# Mutating a minibinder against an AAA family ATPase

The target is an AAA family ATPase from Chromobacterium vaccinii.

Target sequence: MPVTQLHLVFGPQGACKSTHARKLAEAEQAVHLAIDDWMGQLFGPDLPQPLDFGGVMERVARCERRIWLTALAIVRGGGRGRVVQDLGFMKAAGRGRFLALADEHGLSAKWH

Starting binder: SREAKRRLAQRAWKALMSDFYYYRDELQDLSDKIKEAKKTDPKEAKRLEKLYKKTNEKFEKTLKKYSAYYKKHNLPYGGNVQ

The two are predicted to dock like this:
Amino acid sequence: MPVTQLHLVFGPQGACKSTHARKLAEAEQAVHLAIDDWMGQLFGPDLPQPLDFGGVMERVARCERRIWLTALAIVRGGGRGRVVQDLGFMKAAGRGRFLALADEHGLSAKWH
Amino acid sequence: SREAKRRLAQRAWKALMSDFYYYRDELQDLSDKIKEAKKTDPKEAKRLEKLYKKTNEKFEKTLKKYSAYYKKHNLPYGGNVQ
Repeated sequence: MPVTQLHLVFGPQGACKSTHARKLAEAEQAVHLAIDDWMGQLFGPDLPQPLDFGGVMERVARCERRIWLTALAIVRGGGRGRVVQDLGFMKAAGRGRFLALADEHGLSAKWH
Repeated sequence: SREAKRRLAQRAWKALMSDFYYYRDELQDLSDKIKEAKKTDPKEAKRLEKLYKKTNEKFEKTLKKYSAYYKKHNLPYGGNVQ
């Protein structure tokens, strides 16, 4: 694939990373999928006080899977869709595994 | 004000999620290393398991700190202030 279909953004949380991801999505005419927004909007009202580790872990896993499947649907939908996934911090090994996953699905992906 | 409360909740939420990903990634990396060490080096595996436990304890403490912050400031998780 000569064009990047999936742009992956990693780094320390903050306004700079979010701004970078939004600008990248605008420049690439891509759909911006931000896991923090999905977690907050989907699960924030339902999360217990106090937060429990297992519950947060499980919900993040659900969000990651749904974002991945949504990204696949967008890039494969025939409209030349592109995606920016706005992800949290991830070490090089994790980033490599994600690129391998994208390659297994025939996607052109790039970390930023 | 309502907007100030929303900004505070959203900023705390981003910080919480950032710390969560950091610890989750650390724990996943350690889990992979433990799996490999168990095959060839039981002493290293035990050392890594101890580090995993300590890292997990830090993670749980971090979640408790954020929980207390949200409760103290009467903030909605995820910044969902109407």

Every structure and binding outcome here comes from computation rather than experiment.

## Helix 2 beside target F53

Step 1. Binder F59 rests against target F53. What follows from mutating F to Y at position 59?

Result: Predicted binding is about the same, and the starting design remains the incumbent. Y59 still meets target F53, so the hydroxyl apparently adds little.

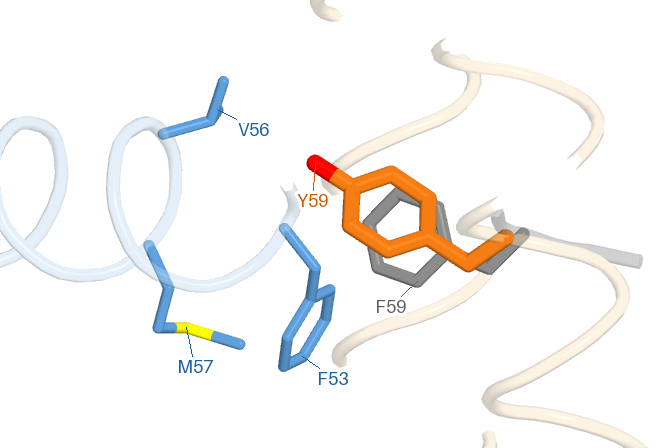
F to Y at position 59 near target F53, V56 and M57, with the old side chain gray, the new one orange and target residues blue. Throughout, dashed lines are the polar contacts of just the one model drawn; the text goes by what most predictions agree on, which may be fewer bonds.

Step 2. Binder N56 only grazes target F53. How does N to M at position 56 fare?

Result: The prediction holds level, and the mutation is dropped. M56 makes fuller contact with target F53, which seems insufficient for a gain.

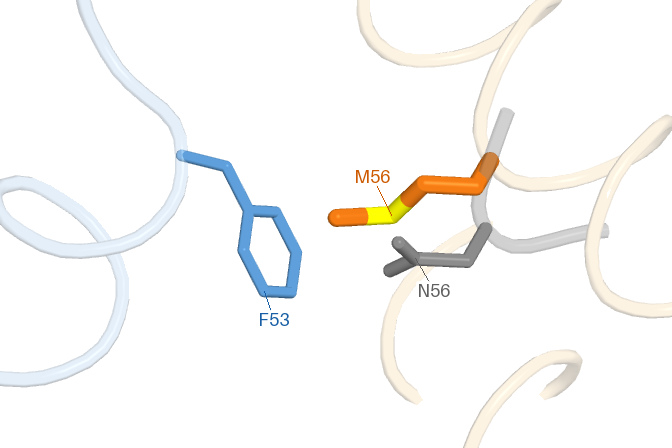
N to M at position 56, beside target F53.

## Helix 1 and the contacts around target Q49

Step 3. Binder Y21 touches target I35 and G88, and binder Y22 touches target F89. The binder's loop residue Y77 lies against target G44, L47 and L51 and hydrogen-bonds to Q49. What comes of Y to F at position 21, Y to D at position 22 and Y to W at position 77?

Result: A predicted loss. Binder F21 adds target V60, but D22 hardly reaches target F89, and W77 gives up target L47 and the Q49 hydrogen bond. Either weakened site could be responsible.

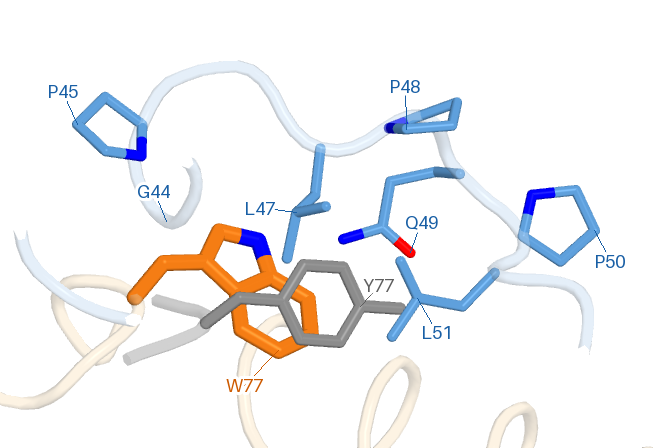
Y to W at position 77, with target G44, L47, Q49 and L51.

Step 4. Binder Y22 meets target F89, while binder K71 and Y77 both contact target Q49. What about Y to F at position 22, K to Y at position 71 and Y to I at position 77?

Result: The combination brings a predicted loss. No reliable bound arrangement emerges, so contacts cannot explain it.

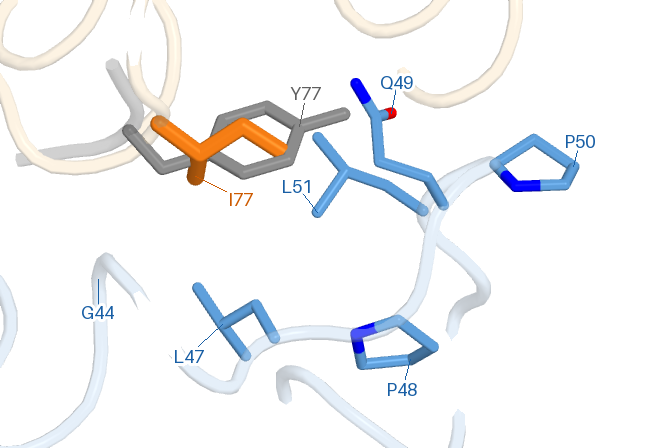
Y to I at position 77, near target G44, L47, Q49 and L51.

Step 5. Binder W13 hydrogen-bonds to the target's D36 backbone and nestles against its M39, G40 and L47; binder K71 touches target Q49. What happens with W to I at position 13 and K to Y at position 71?

Result: The predicted loss is large, and the binder cannot be placed with confidence. Isoleucine lacks tryptophan's broad ring and side-chain hydrogen-bond donor, a plausible cause, though Y71 may contribute.

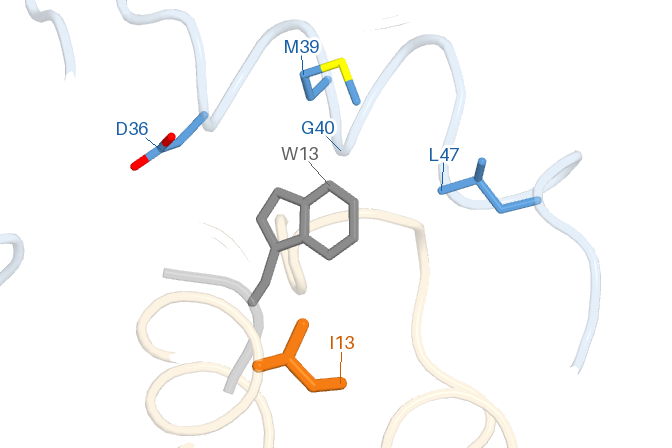
W to I at position 13, overlaid on the earlier pose, with target D36, M39, G40 and L47.

## The middle of helix 1

Step 6. Binder F20 sits against target V56, M57 and V60. What does F to V at position 20 do?

Result: It yields a predicted gain and a new incumbent. V20 touches only target V56, while binder L63 picks up target L51 and V56, and binder Y21 reaches target Q13. A smaller hydrophobic side chain may let its neighbours settle closer.

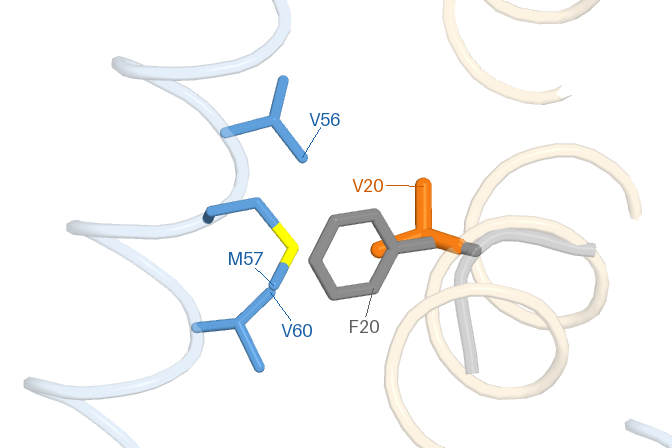
F to V at position 20, facing target V56, M57 and V60.

Step 7. Binder Y21 now contacts target Q13, I35, V60 and G88. How does Y to H at position 21 compare?

Result: A predicted gain, carried forward. H21 keeps target I35 and G88 and hydrogen-bonds to target D36, while binder R24 adds target V60. The compact polar ring probably suits a site bordered by a carboxylate.

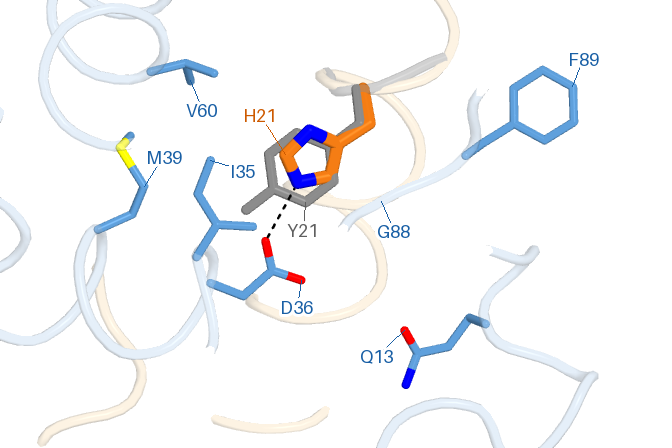
Y to H at position 21, among target Q13, I35, D36 and G88.

Step 8. Binder R24 runs along target M57 and V60 and forms a salt bridge with E64. What is the effect of R to W at position 24?

Result: A large predicted loss follows. W24 contacts target F53, G54 and M57, but the salt bridge disappears, as does binder H21's hydrogen bond to target D36. The new packing seemingly cannot replace those polar links.

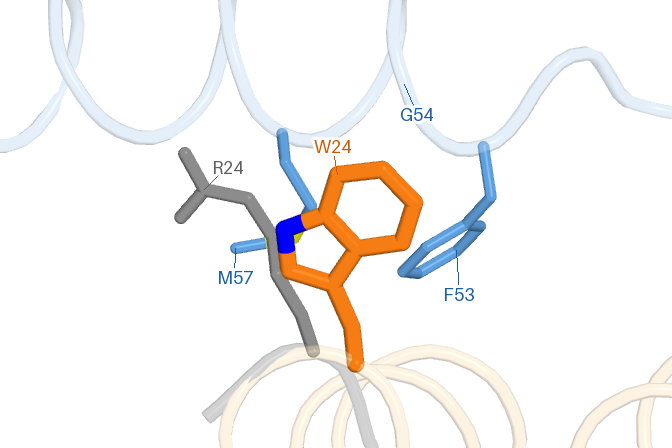
R to W at position 24, with the old binder overlaid on the new pose, near target F53, G54 and M57.

Step 9. Binder V20 touches target V56. With binder H21 in place, what comes of V to F at position 20?

Result: The reversal is a predicted loss. F20 regains target M57 and V60, but binder R24 loses V60, and binder L27 and N56 leave target F53. As step 6 suggests, bulk here may cost contacts elsewhere.

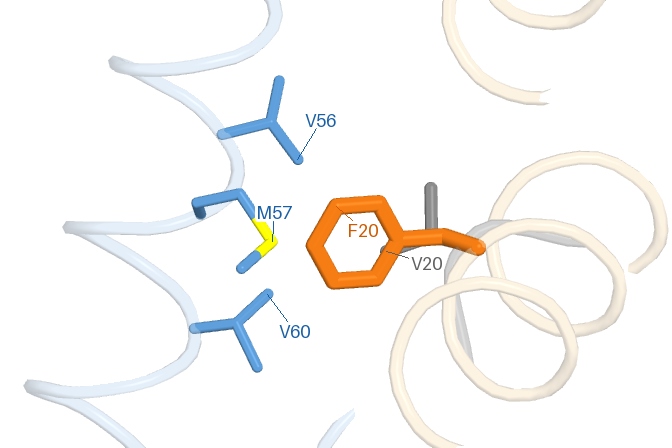
V to F at position 20, against target V56, M57 and V60.

## The contact faces of both helices

Step 10. Binder W13 engages target D36, M39, G40 and L47, and binder L63 lies among target L51, F53 and V56. How do W to V at position 13 and L to I at position 63 fare?

Result: They give a large predicted loss, with no dependable pose. Removing tryptophan is again a suspect, but isoleucine's different branching could also matter.

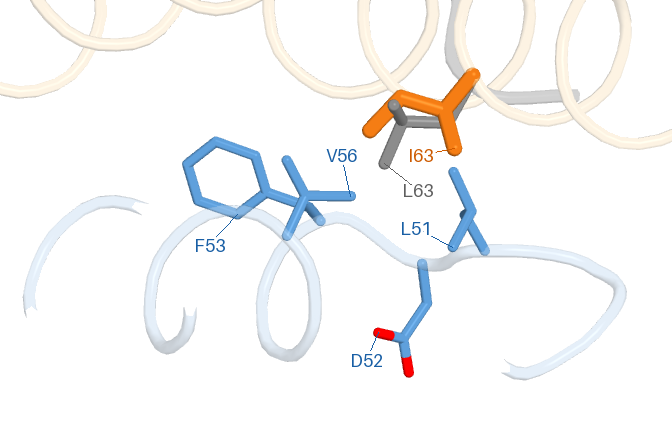
L to I at position 63, with target L51, D52, F53 and V56.

Step 11. Binder H21 bonds to target D36, binder Y22 touches target F89, and binder R24 pairs with target E64. What follows from H to Y at position 21, Y to L at position 22 and R to I at position 24?

Result: A large predicted loss, and the binder shifts. Its Y21 meets target Q13, I35, V60 and G88, its L22 finds no lasting partner, and its I24 touches target F53 and M57. Losing the links to target D36 and E64 probably hurts, as in step 8.

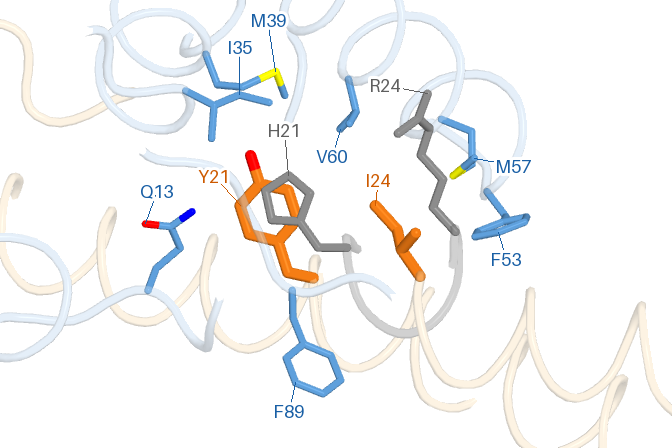
H to Y at position 21 and R to I at position 24, near target Q13, I35, F53, M57 and V60.

Step 12. Binder K14 leans on target Q13. What does K to P at position 14 do?

Result: The prediction is essentially unchanged, so the incumbent stays. P14 only brushes target Q13, and binder N80 loses its hydrogen bond to target G40. Proline often disrupts helices, and the contacts do not explain its tolerance here.

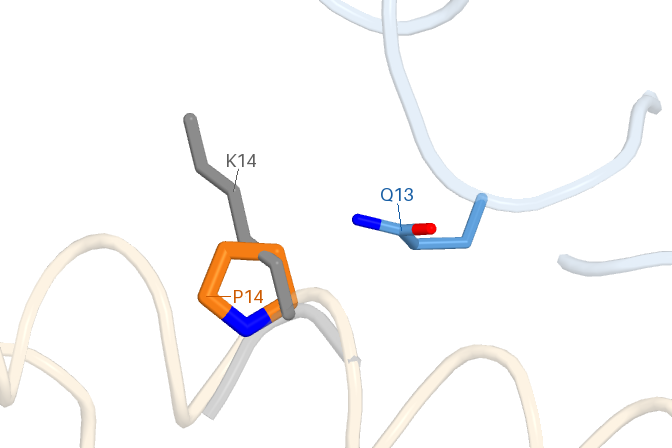
K to P at position 14, beside target Q13.

## Around target K91 and F53

Step 13. Binder E26 forms a salt bridge with target K91, and binder F59 touches target F53 and M57. What about E to N at position 26 with F to A at position 59?

Result: The pair earns a predicted gain and is kept. N26 hydrogen-bonds to target K91, and A59 still touches target F53. That residue loses binder N56 but gains binder Y23, and its backbone hydrogen-bonds to binder E60. Alanine may make room, though neither mutation is tested alone.

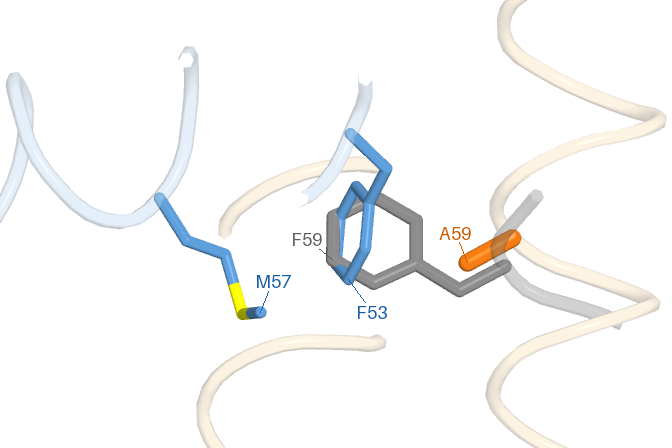
F to A at position 59, with target F53 and M57.

Step 14. Binder A59 touches target F53. Binder S67 hydrogen-bonds to target Q49 and the L51 backbone and rests on P50, while binder K71 skims Q49. What happens with A to L at position 59, S to I at position 67 and K to Y at position 71?

Result: There is a large predicted loss, and placement becomes uncertain. Isoleucine lacks serine's hydroxyl and may crowd the target loop, but the other mutations could share the blame.

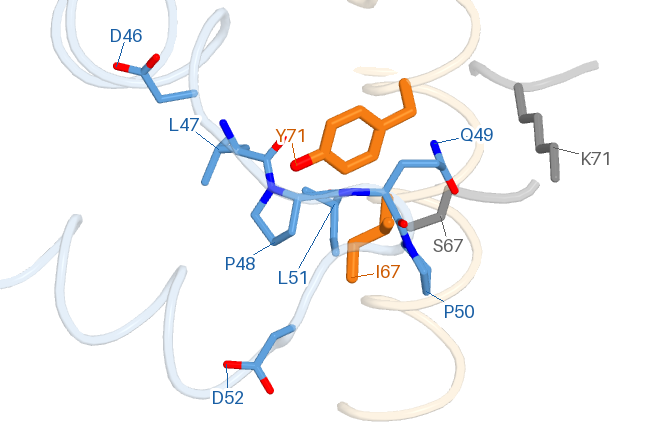
S to I at position 67 and K to Y at position 71, overlaid on the earlier pose, along target D46 through D52.

Step 15. Binder D25 contacts target F89, M90 and K91, hydrogen-bonding to the K91 backbone. In this incumbent, binder K14 and Y66 lack stable target partners. How do K to D at position 14, D to S at position 25 and Y to H at position 66 fare?

Result: A predicted gain makes this the incumbent. S25 retains target F89 and the backbone bond, D14 grazes target Q13 and G14, and H66 brushes target L51. Binder H21 and D29 add packing against target Q13 and K91, respectively. Serine may fit more easily, but the contacts single out no cause.

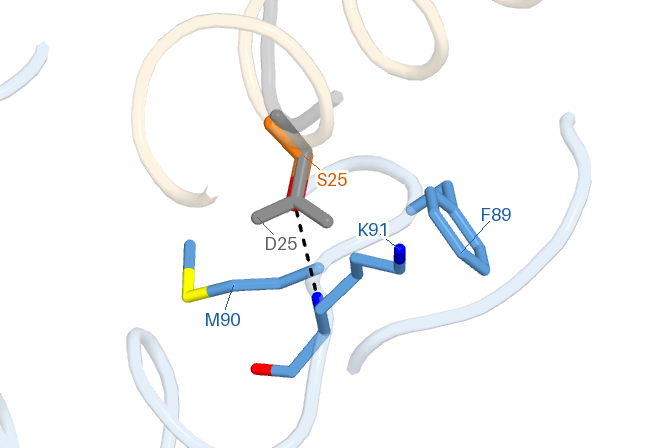
D to S at position 25, beside target F89, M90 and K91.

Step 16. Binder M17 lies against target D36 and M39, binder D29 pairs with target K91, and binder A59 meets target F53. What comes of M to E at position 17, D to E at position 29 and A to L at position 59?

Result: A large predicted loss, without a trustworthy model of the complex. Binder E17 could repel target D36, although its effect is not isolated.

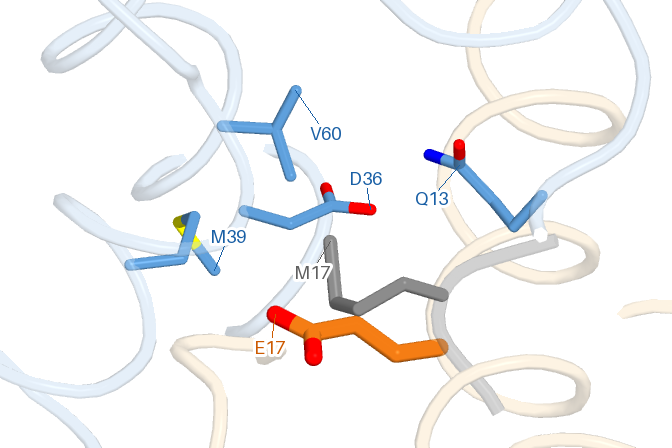
M to E at position 17, overlaid on the earlier pose, with target Q13, D36, M39 and V60.

## The whole interface

The best design comes from step 15 and shows a large predicted gain over the start. It carries D14, V20, H21, S25, N26, A59 and H66.

Final binder: SREAKRRLAQRAWDALMSDVHYYRSNLQDLSDKIKEAKKTDPKEAKRLEKLYKKTNEKAEKTLKKHSAYYKKHNLPYGGNVQ

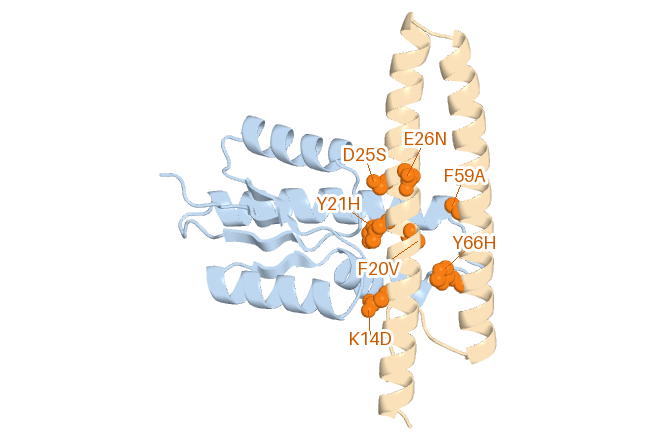
The final complex, with the target pale blue, the binder pale orange and side chains that differ from the start as orange spheres.

The predictions most clearly favor a small hydrophobic residue at binder position 20 against target V56, histidine at 21 bonding to target D36, and arginine at 24 reaching target E64. Single mutations support each preference.

Combined mutations give weaker evidence. On helix 1, they favor keeping the broad W13 and uncharged M17 against target M39, keeping aromatic Y22 against target F89, and offering polar S25 and N26 to target K91. On helix 2, they favor small A59 and hydrophobic L63 around target F53. Binder S67 and Y77 supply hydrogen bonds to the target's Q49 to L51 stretch.

The predictions argue against a bulky ring at binder position 20 and against trading the salt bridge at 24 for hydrophobic contact. Shrinking W13, putting an acid at 17, or introducing L59, I67 or Y71 also accompanies predicted losses, though always alongside other mutations.